Side chains at the interface of a nanobody and a PemK-like protein

An arginine on a helix is the most distinctive residue of this site on the target, a bacterial PemK-like protein: its charged tip can pair with acidic groups, while its long stem offers a surface to nonpolar ones. All structures here are computational predictions, and every outcome is computed from the modelled interface rather than measured.

Target sequence: MTPGSVFFDTNFSFHDGESGEKLFVVLGWDSGVAIVAKTTSRQHGRGTTFGCQPNDRLHNFYLPQHSCYFKKCTWVCLNEFYELNANEVLQKRFSGIISPVCNLTSDILKKLQLCALESLDISGRHENIIESSLV

Starting nanobody: EVQLVESGGGVVQPGGSLRLSCAASGFKFSKLNLYWYRQAAGIERELIASIDNDGFIGYVDSVKGRFTISRDNSENTMYLQMNSLRAEDTGLYYCATNEYDTDSMKKVWGQGTLVTVSS

This is the structural model for those sequences.
């Protein structure tokens, strides 16, 4: 798992205690820990300017339809961050829960990482991990 | 849309070997995560081997050491080398892949190829 990796998890545990399938983007990687953000195709008031959304209440990063692997319009949700460690990822790969999908271009990844660092919801720890893996 | 076509099934004696192929089209092959499933009569399809688009490989215990999954991205083809075949290996063998999007995953199947291990 490197910054810009896009992966699908079939049984992810979210902060609200629910679990489910979700597509994630790796924002940073340092010392066996990945910082990841979930994605959604549901607009629900989200902005549609390519990239960082300056006025969205949830601090989204917009990827237009067909701009990458995605067939749908996609928002990376930068109001909520998750940690995955190397052992957890390896176990999930071995059991088929995590599957690699694609990698973002370095240009998009840089813009995404910078957008994440402007989030009001990012912790100092997550900020440091993303900064250490800036492209 | 991804299309998958299996070949190489047949009748073989116990202890024998067989090589299955899965040709893929309709998507960039090097980006596909690919799977072999098998289905014995009266049983649900079971995953037996996987190979991800970055080369990560997995096997179920019942085939580990006897079966080898591989892929050739220049030929757009995945393979399953099956050695030391047993009667319980008899069944329909399917290749599969997943089509991913932001909120969903859709499994795509081939039509299957029959393997019969008869004593």

Numbering is sequential along each chain and follows no antibody scheme. The arginine is target R93, met at the start by D52, D54 and F56 of the binder's CDR2 loop. CDR1 touches target Y69 and P100, and CDR3 spreads over target F8, Y69, K72 and T39 to S41. Every change is made in the binder, and each variant is compared with the template, the best design so far.

1. The change Y35->N replaces a CDR1 tyrosine that only grazes target S99. It is expected to leave binding about as it is, so the template stays. N35 has no lasting contact with the target, and a few contacts shift in CDR2 and CDR3. The ring probably contributes little to this interface.

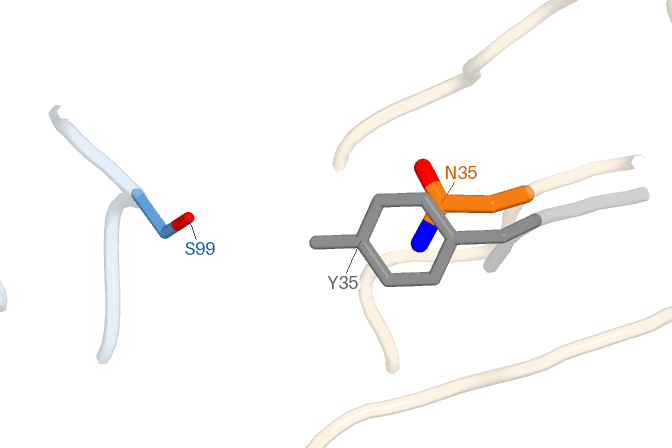
Y35->N beside target S99, with the old side chain gray, the new one orange and the target blue. Throughout, dashed lines are the polar contacts of just the one model drawn; some don't hold up in repeat predictions, and the text doesn't count them.

2. This variant combines D52->L and S104->T. Binder D52 forms a salt bridge with target R93 and rests on target P100, while binder S104 brushes target F8. The pair leaves the nanobody a weaker predicted binder and is set aside. L52 still touches both partners but carries no charge, and T104 stays marginal. Losing the salt bridge is the likely cost, though neither change is tested alone.

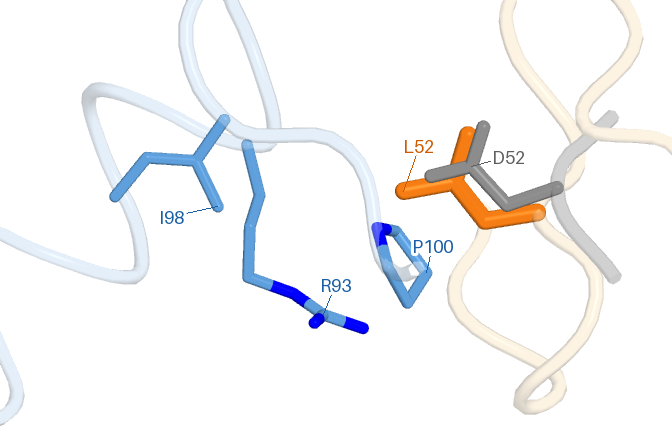
D52->L with target R93, I98 and P100.

3. Here F56->Y and D101->Y are examined. Binder F56 lies against target L90, R93 and F94, and binder D101 against target K72. Predicted binding is enhanced, and both changes enter the template. Y56 keeps only target R93, while Y101 settles on target K71. Binder E99 gains a salt bridge with that lysine, and binder T102 trades its contacts with target T74 for a backbone hydrogen bond to target L23. A better seated CDR3 may explain the gain, but this variant cannot separate the two changes.

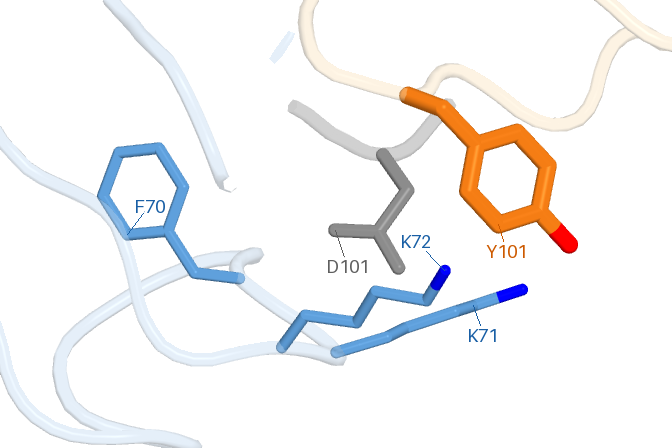
D101->Y with target F70, K71 and K72.

4. As for D54->F with Y101->I, which replaces an aspartate paired with target R93 and a tyrosine resting on target K71, the nanobody ends up binding far worse in the prediction. The variant cannot be placed reliably on the target and is dropped. Loss of the charge pair, the flat ring or both could be responsible.

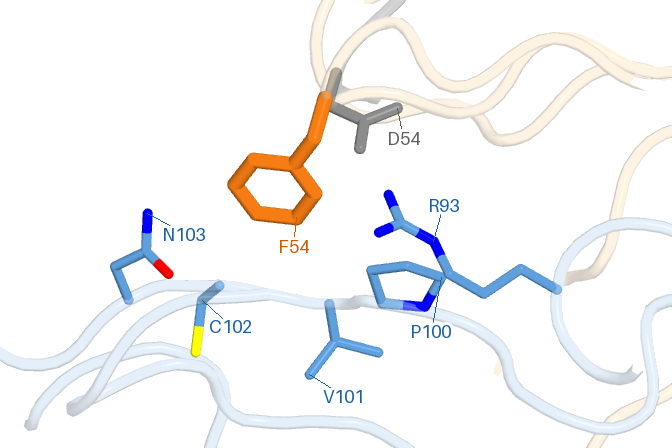
D54->F with target R93 and P100 to N103.

5. The T102->L variant replaces a threonine that sits against target T39 to S41 and hydrogen bonds to target S41 and L23. It is one to drop, with worse predicted binding. Leucine keeps the backbone bond to target L23 and reaches target F70 and T74, but the bonds to target S41 go, as does the salt bridge from binder E99 to target K71. Extra nonpolar contact apparently does not repay these polar losses.

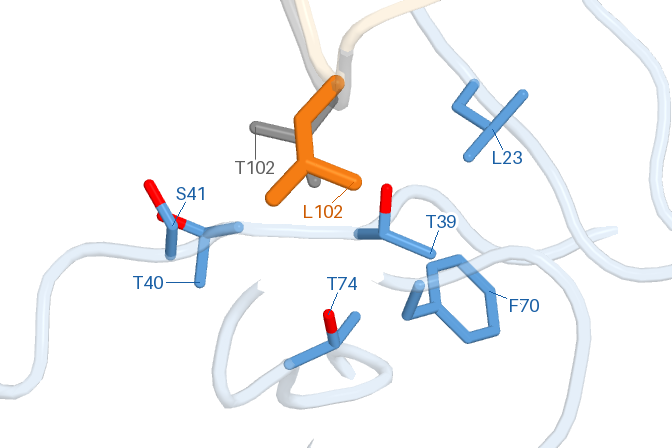
T102->L with target L23, T39 to S41, F70 and T74.

6. The changes N33->S and Y56->I alter an asparagine that hydrogen bonds to the backbone of target P100 and a tyrosine lying on target R93. Together they are expected to weaken binding greatly, and neither is kept. No dependable arrangement of the complex emerges. Serine may be too short to reach the backbone, and branched isoleucine may cover the arginine poorly, but their shares are unknown.

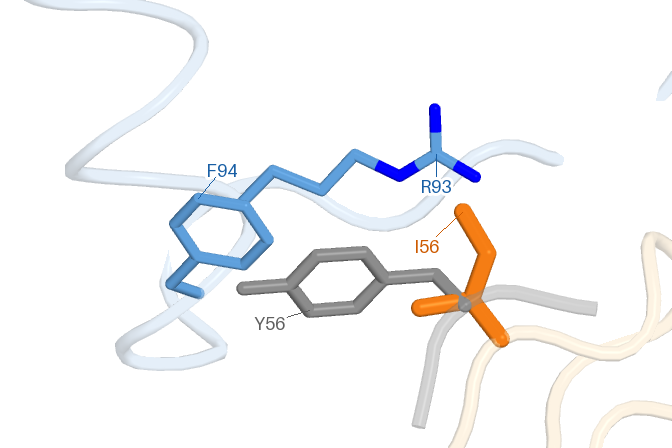
Y56->I with target R93 and F94.

7. The change T102->Y again replaces the threonine that hydrogen bonds to target S41. It leaves the nanobody a weaker binder in the model, so threonine stays. Tyrosine spreads onto target L23 and F70 and hydrogen bonds to target T74, yet the bonds to target S41 and the salt bridge of binder E99 are lost, as with leucine. A hydroxyl at the end of a long ring seems unable to stand in for one near the backbone.

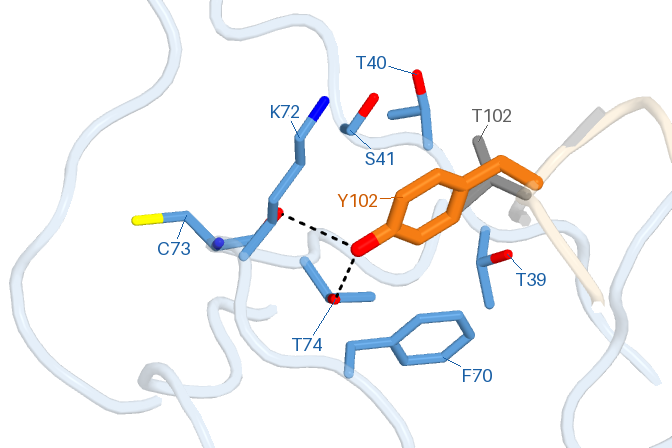
T102->Y with target T39 to S41, F70 and T74.

8. Here Y56->F is examined, removing the hydroxyl from a ring that touches only target R93. Modelled binding is enhanced, and F56 returns to the template. The ring now contacts target F94 as well, suggesting that this helical patch prefers a wholly nonpolar aromatic. The template now differs from the start only by D101->Y, so that change accounts for the gain in variant 3.

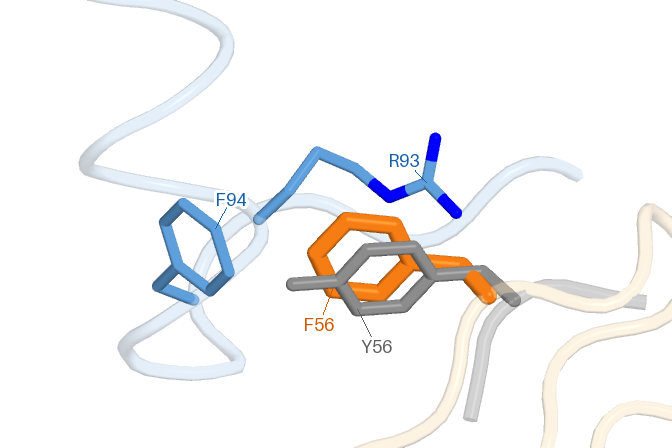
Y56->F with target R93 and F94.

9. Next, Y100->M is paired with T102->Y. Binder Y100 lies among target F8, Y69, S99 and V101, and binder T102 along target T39 to S41. The nanobody ends up with far worse predicted binding, and the template stands. The complex is too uncertain for contacts to be read. Since T102->Y alone costs less on a nearly identical template, losing the broad ring of Y100 probably adds to the damage.

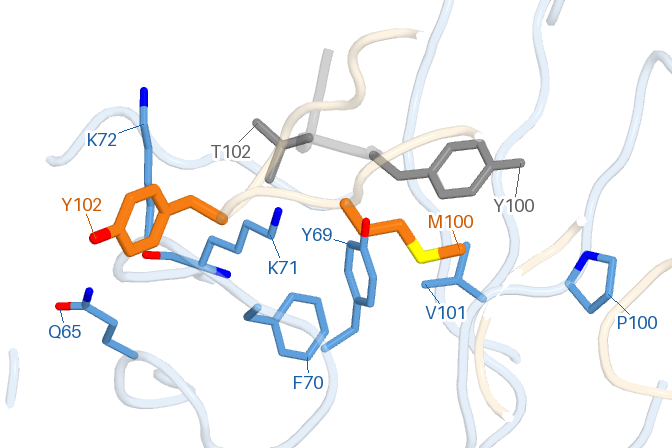
Y100->M and T102->Y laid onto the template's pose, with target Y69 to K72, P100 and V101.

10. The variant with Y101->W and D103->Q enlarges the ring on target K71 and neutralizes an aspartate that skims target E21 and K22. It is discarded, being predicted to bind far worse. The model finds no convincing placement for it. Tryptophan may be too bulky, or the aspartate may matter more than its light contacts suggest.

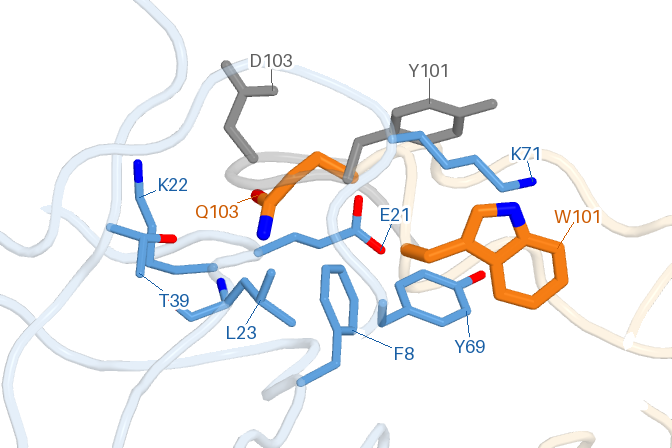
Y101->W and D103->Q laid onto the template's pose, with target E21, K22, L23 and K71.

11. The change E99->D shortens the glutamate that forms a salt bridge with target K71. It is expected to weaken binding sharply and is not carried forward. Although the charge is preserved, no trustworthy binding geometry remains. The extra methylene of glutamate may be needed to reach the lysine or to let CDR3 hold its shape.

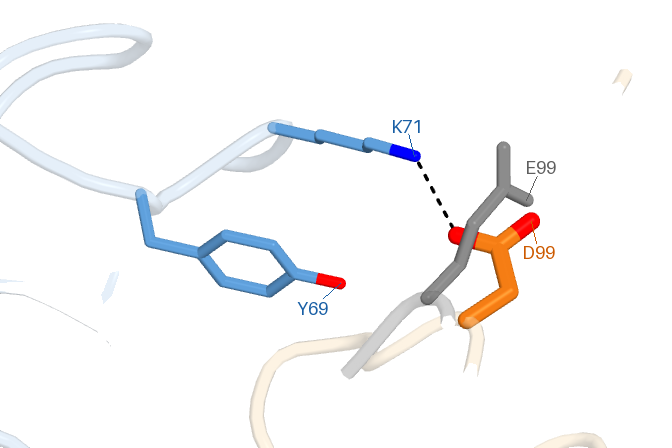
E99->D with target Y69 and K71.

12. This variant carries N53->L and Y101->D. Binder N53 hydrogen bonds to the target backbone at P100 and V101, and binder Y101 leans on target K71. The pair leaves the nanobody a weaker predicted binder and is rejected. L53 touches the same residues without hydrogen bonding. D101 bonds to the target backbone at K71 and K72, but the salt bridge of binder E99 and the bond from binder T102 to target L23 disappear. This reversal of variant 3 likely contributes, and L53 may add its own cost.

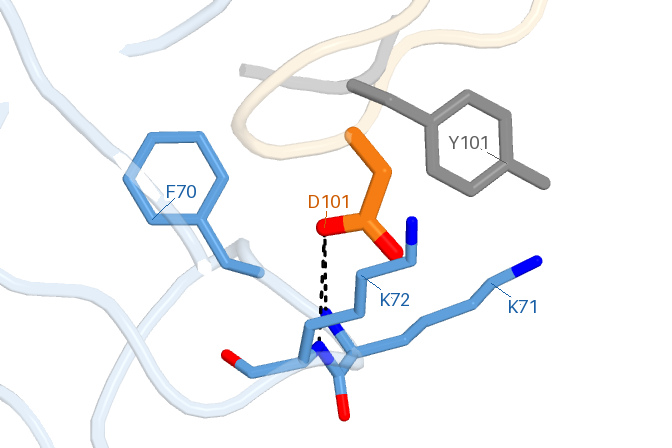
Y101->D with target F70, K71 and K72.

13. Here F56->E is examined, putting an acid in place of the ring on target R93 and F94. Computed binding is diminished, so F56 remains. Glutamate makes only glancing contact with either residue and forms no salt bridge. With binder D52 and D54 already supplying negative charge, the arginine is probably better served by a ring here.

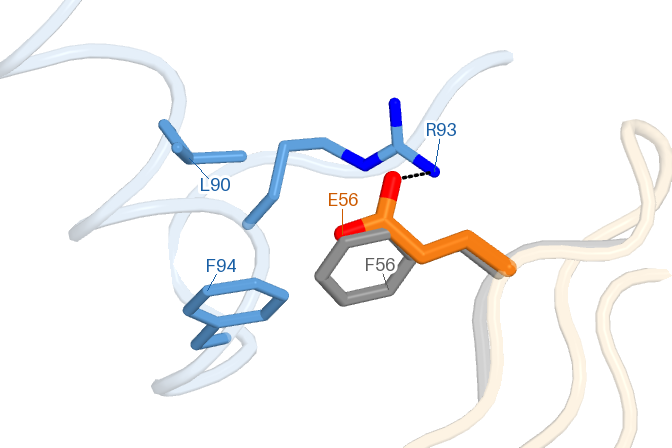
F56->E with target L90, R93 and F94.

14. As for T102->V with D103->E, which alters the threonine bonded to target S41 and the aspartate at the fringe of target E21 and K22, the nanobody ends up binding worse in the model. Neither is kept. Valine retains the backbone bond to target L23 but makes none to target S41. E103 gains a salt bridge with target K22 and hydrogen bonds to target T40 and S41. The richer contacts do not explain the decline; the missing threonine hydroxyl or the cost of ordering a longer acid might.

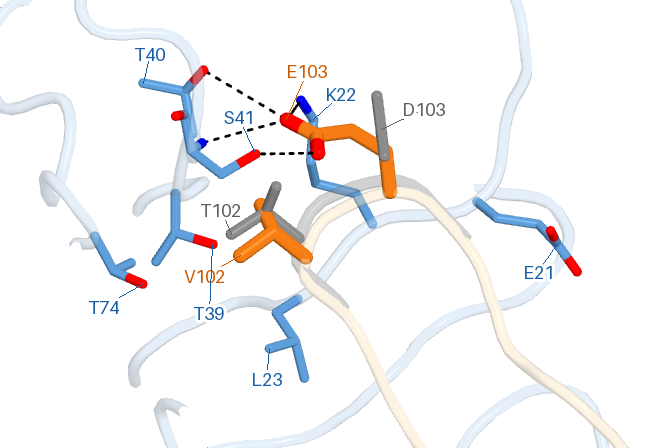
T102->V and D103->E with target K22, L23 and T39 to S41.

15. The Y101->R variant exchanges the ring on target K71 for a positive side chain. It is one to drop, as it is predicted to bind worse. R101 comes close to the like charge of target K72, and binder E99 loses its salt bridge. Repulsion from this lysine-bearing loop, together with loss of the ring, is the likely reason.

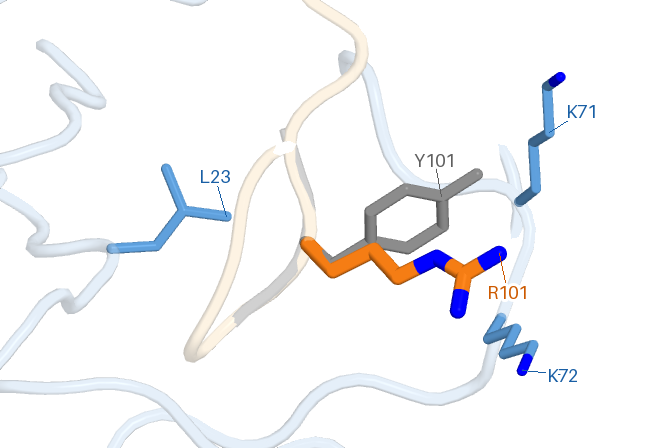
Y101->R with target L23, K71 and K72.

16. The changes K28->P and K31->M remove CDR1 lysines, the first without any stable target contact and the second just reaching target V101. They are expected to improve binding, and both join the template. M31 lies against target Y69, while P28 has no consistent partner. Methionine may suit that aromatic face, proline may stiffen the loop, and less positive charge may help near a basic site. Neither change can be credited alone.

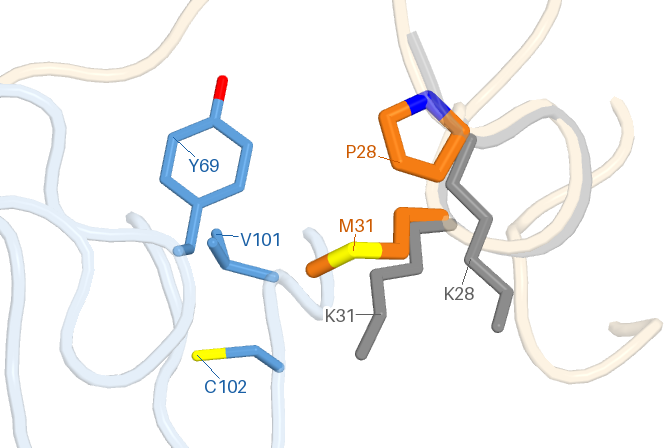
K28->P and K31->M with target Y69, V101 and C102.

17. The change D103->Y replaces an aspartate in faint contact with target E21, K22 and R42. It leaves the nanobody a far weaker predicted binder and is set aside. Y103 rests on target L23, which hardly explains so large a loss. A small acid may be valuable near these basic target residues, or a ring may distort CDR3.

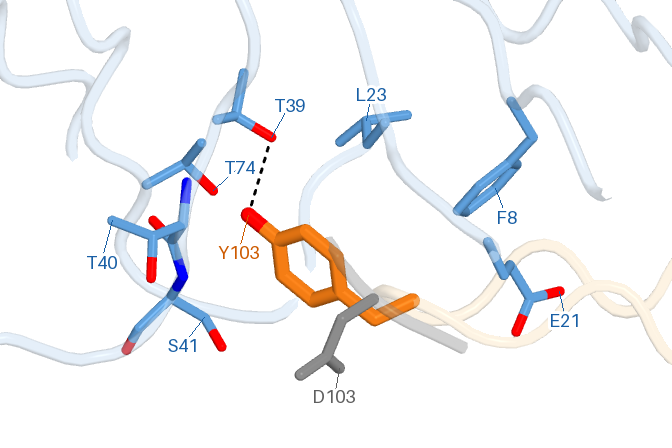
D103->Y with target E21, L23 and T39 to S41.

18. Here M31->P is examined, replacing the methionine on target Y69. Predicted binding is essentially unaffected, and the template keeps M31. Binder P31 and P28 both touch target Y69, while binder Y100 loses its contacts with that residue. The gains and losses plausibly cancel.

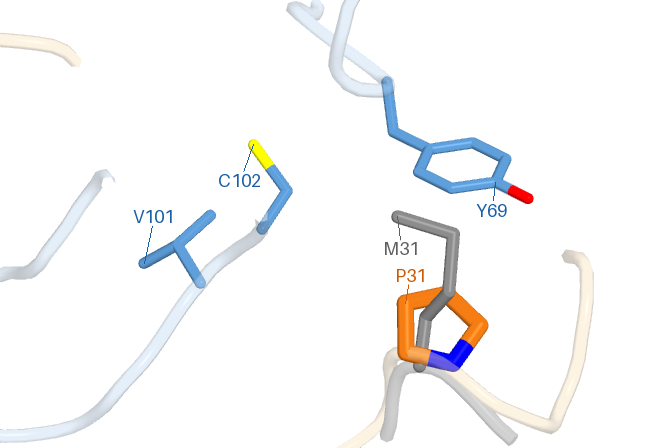
M31->P with target Y69, V101 and C102.

The best design overall is variant 16, which carries K28->P, K31->M and D101->Y. It is predicted to bind far better than the start, and its interface is modelled with confidence.

Final sequence: EVQLVESGGGVVQPGGSLRLSCAASGFPFSMLNLYWYRQAAGIERELIASIDNDGFIGYVDSVKGRFTISRDNSENTMYLQMNSLRAEDTGLYYCATNEYYTDSMKKVWGQGTLVTVSS

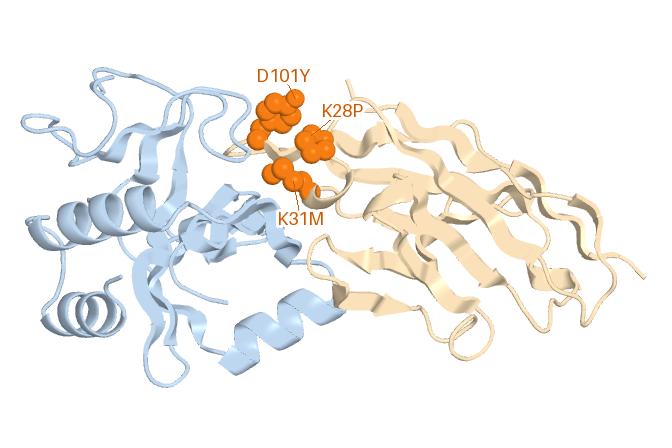
The whole final complex, with the target pale blue, the binder pale orange and the side chains that differ from the start as orange spheres.

The predictions favor a CDR3 closely fitted to the target's Y69 to K72 loop and the neighboring strands. Binder position 99 wants the full length of glutamate beside target K71, and position 101 prefers tyrosine to aspartate or arginine against target K71 and K72. Position 102 favors threonine, small and able to hydrogen bond to target S41. Binder Y100, between target F8 and Y69, and the lightly touching D103 also look worth keeping, although Y100 is changed only in a pair.

At target R93 and F94, the predictions favor phenylalanine at binder position 56 over tyrosine or glutamate. Paired changes suggest, less firmly, keeping binder D52 and D54 for the arginine's charge, and N33 and N53 for the target backbone at P100 and V101. In CDR1, proline at 28 together with methionine or proline at 31, beside target Y69, is preferred to the lysines.

The models disfavor positive charge facing target K72, bulky side chains at binder positions 102 and 103, and nonpolar replacements for groups that make salt bridges or hydrogen bonds. At this site, additional contacts alone are a poor guide to predicted binding.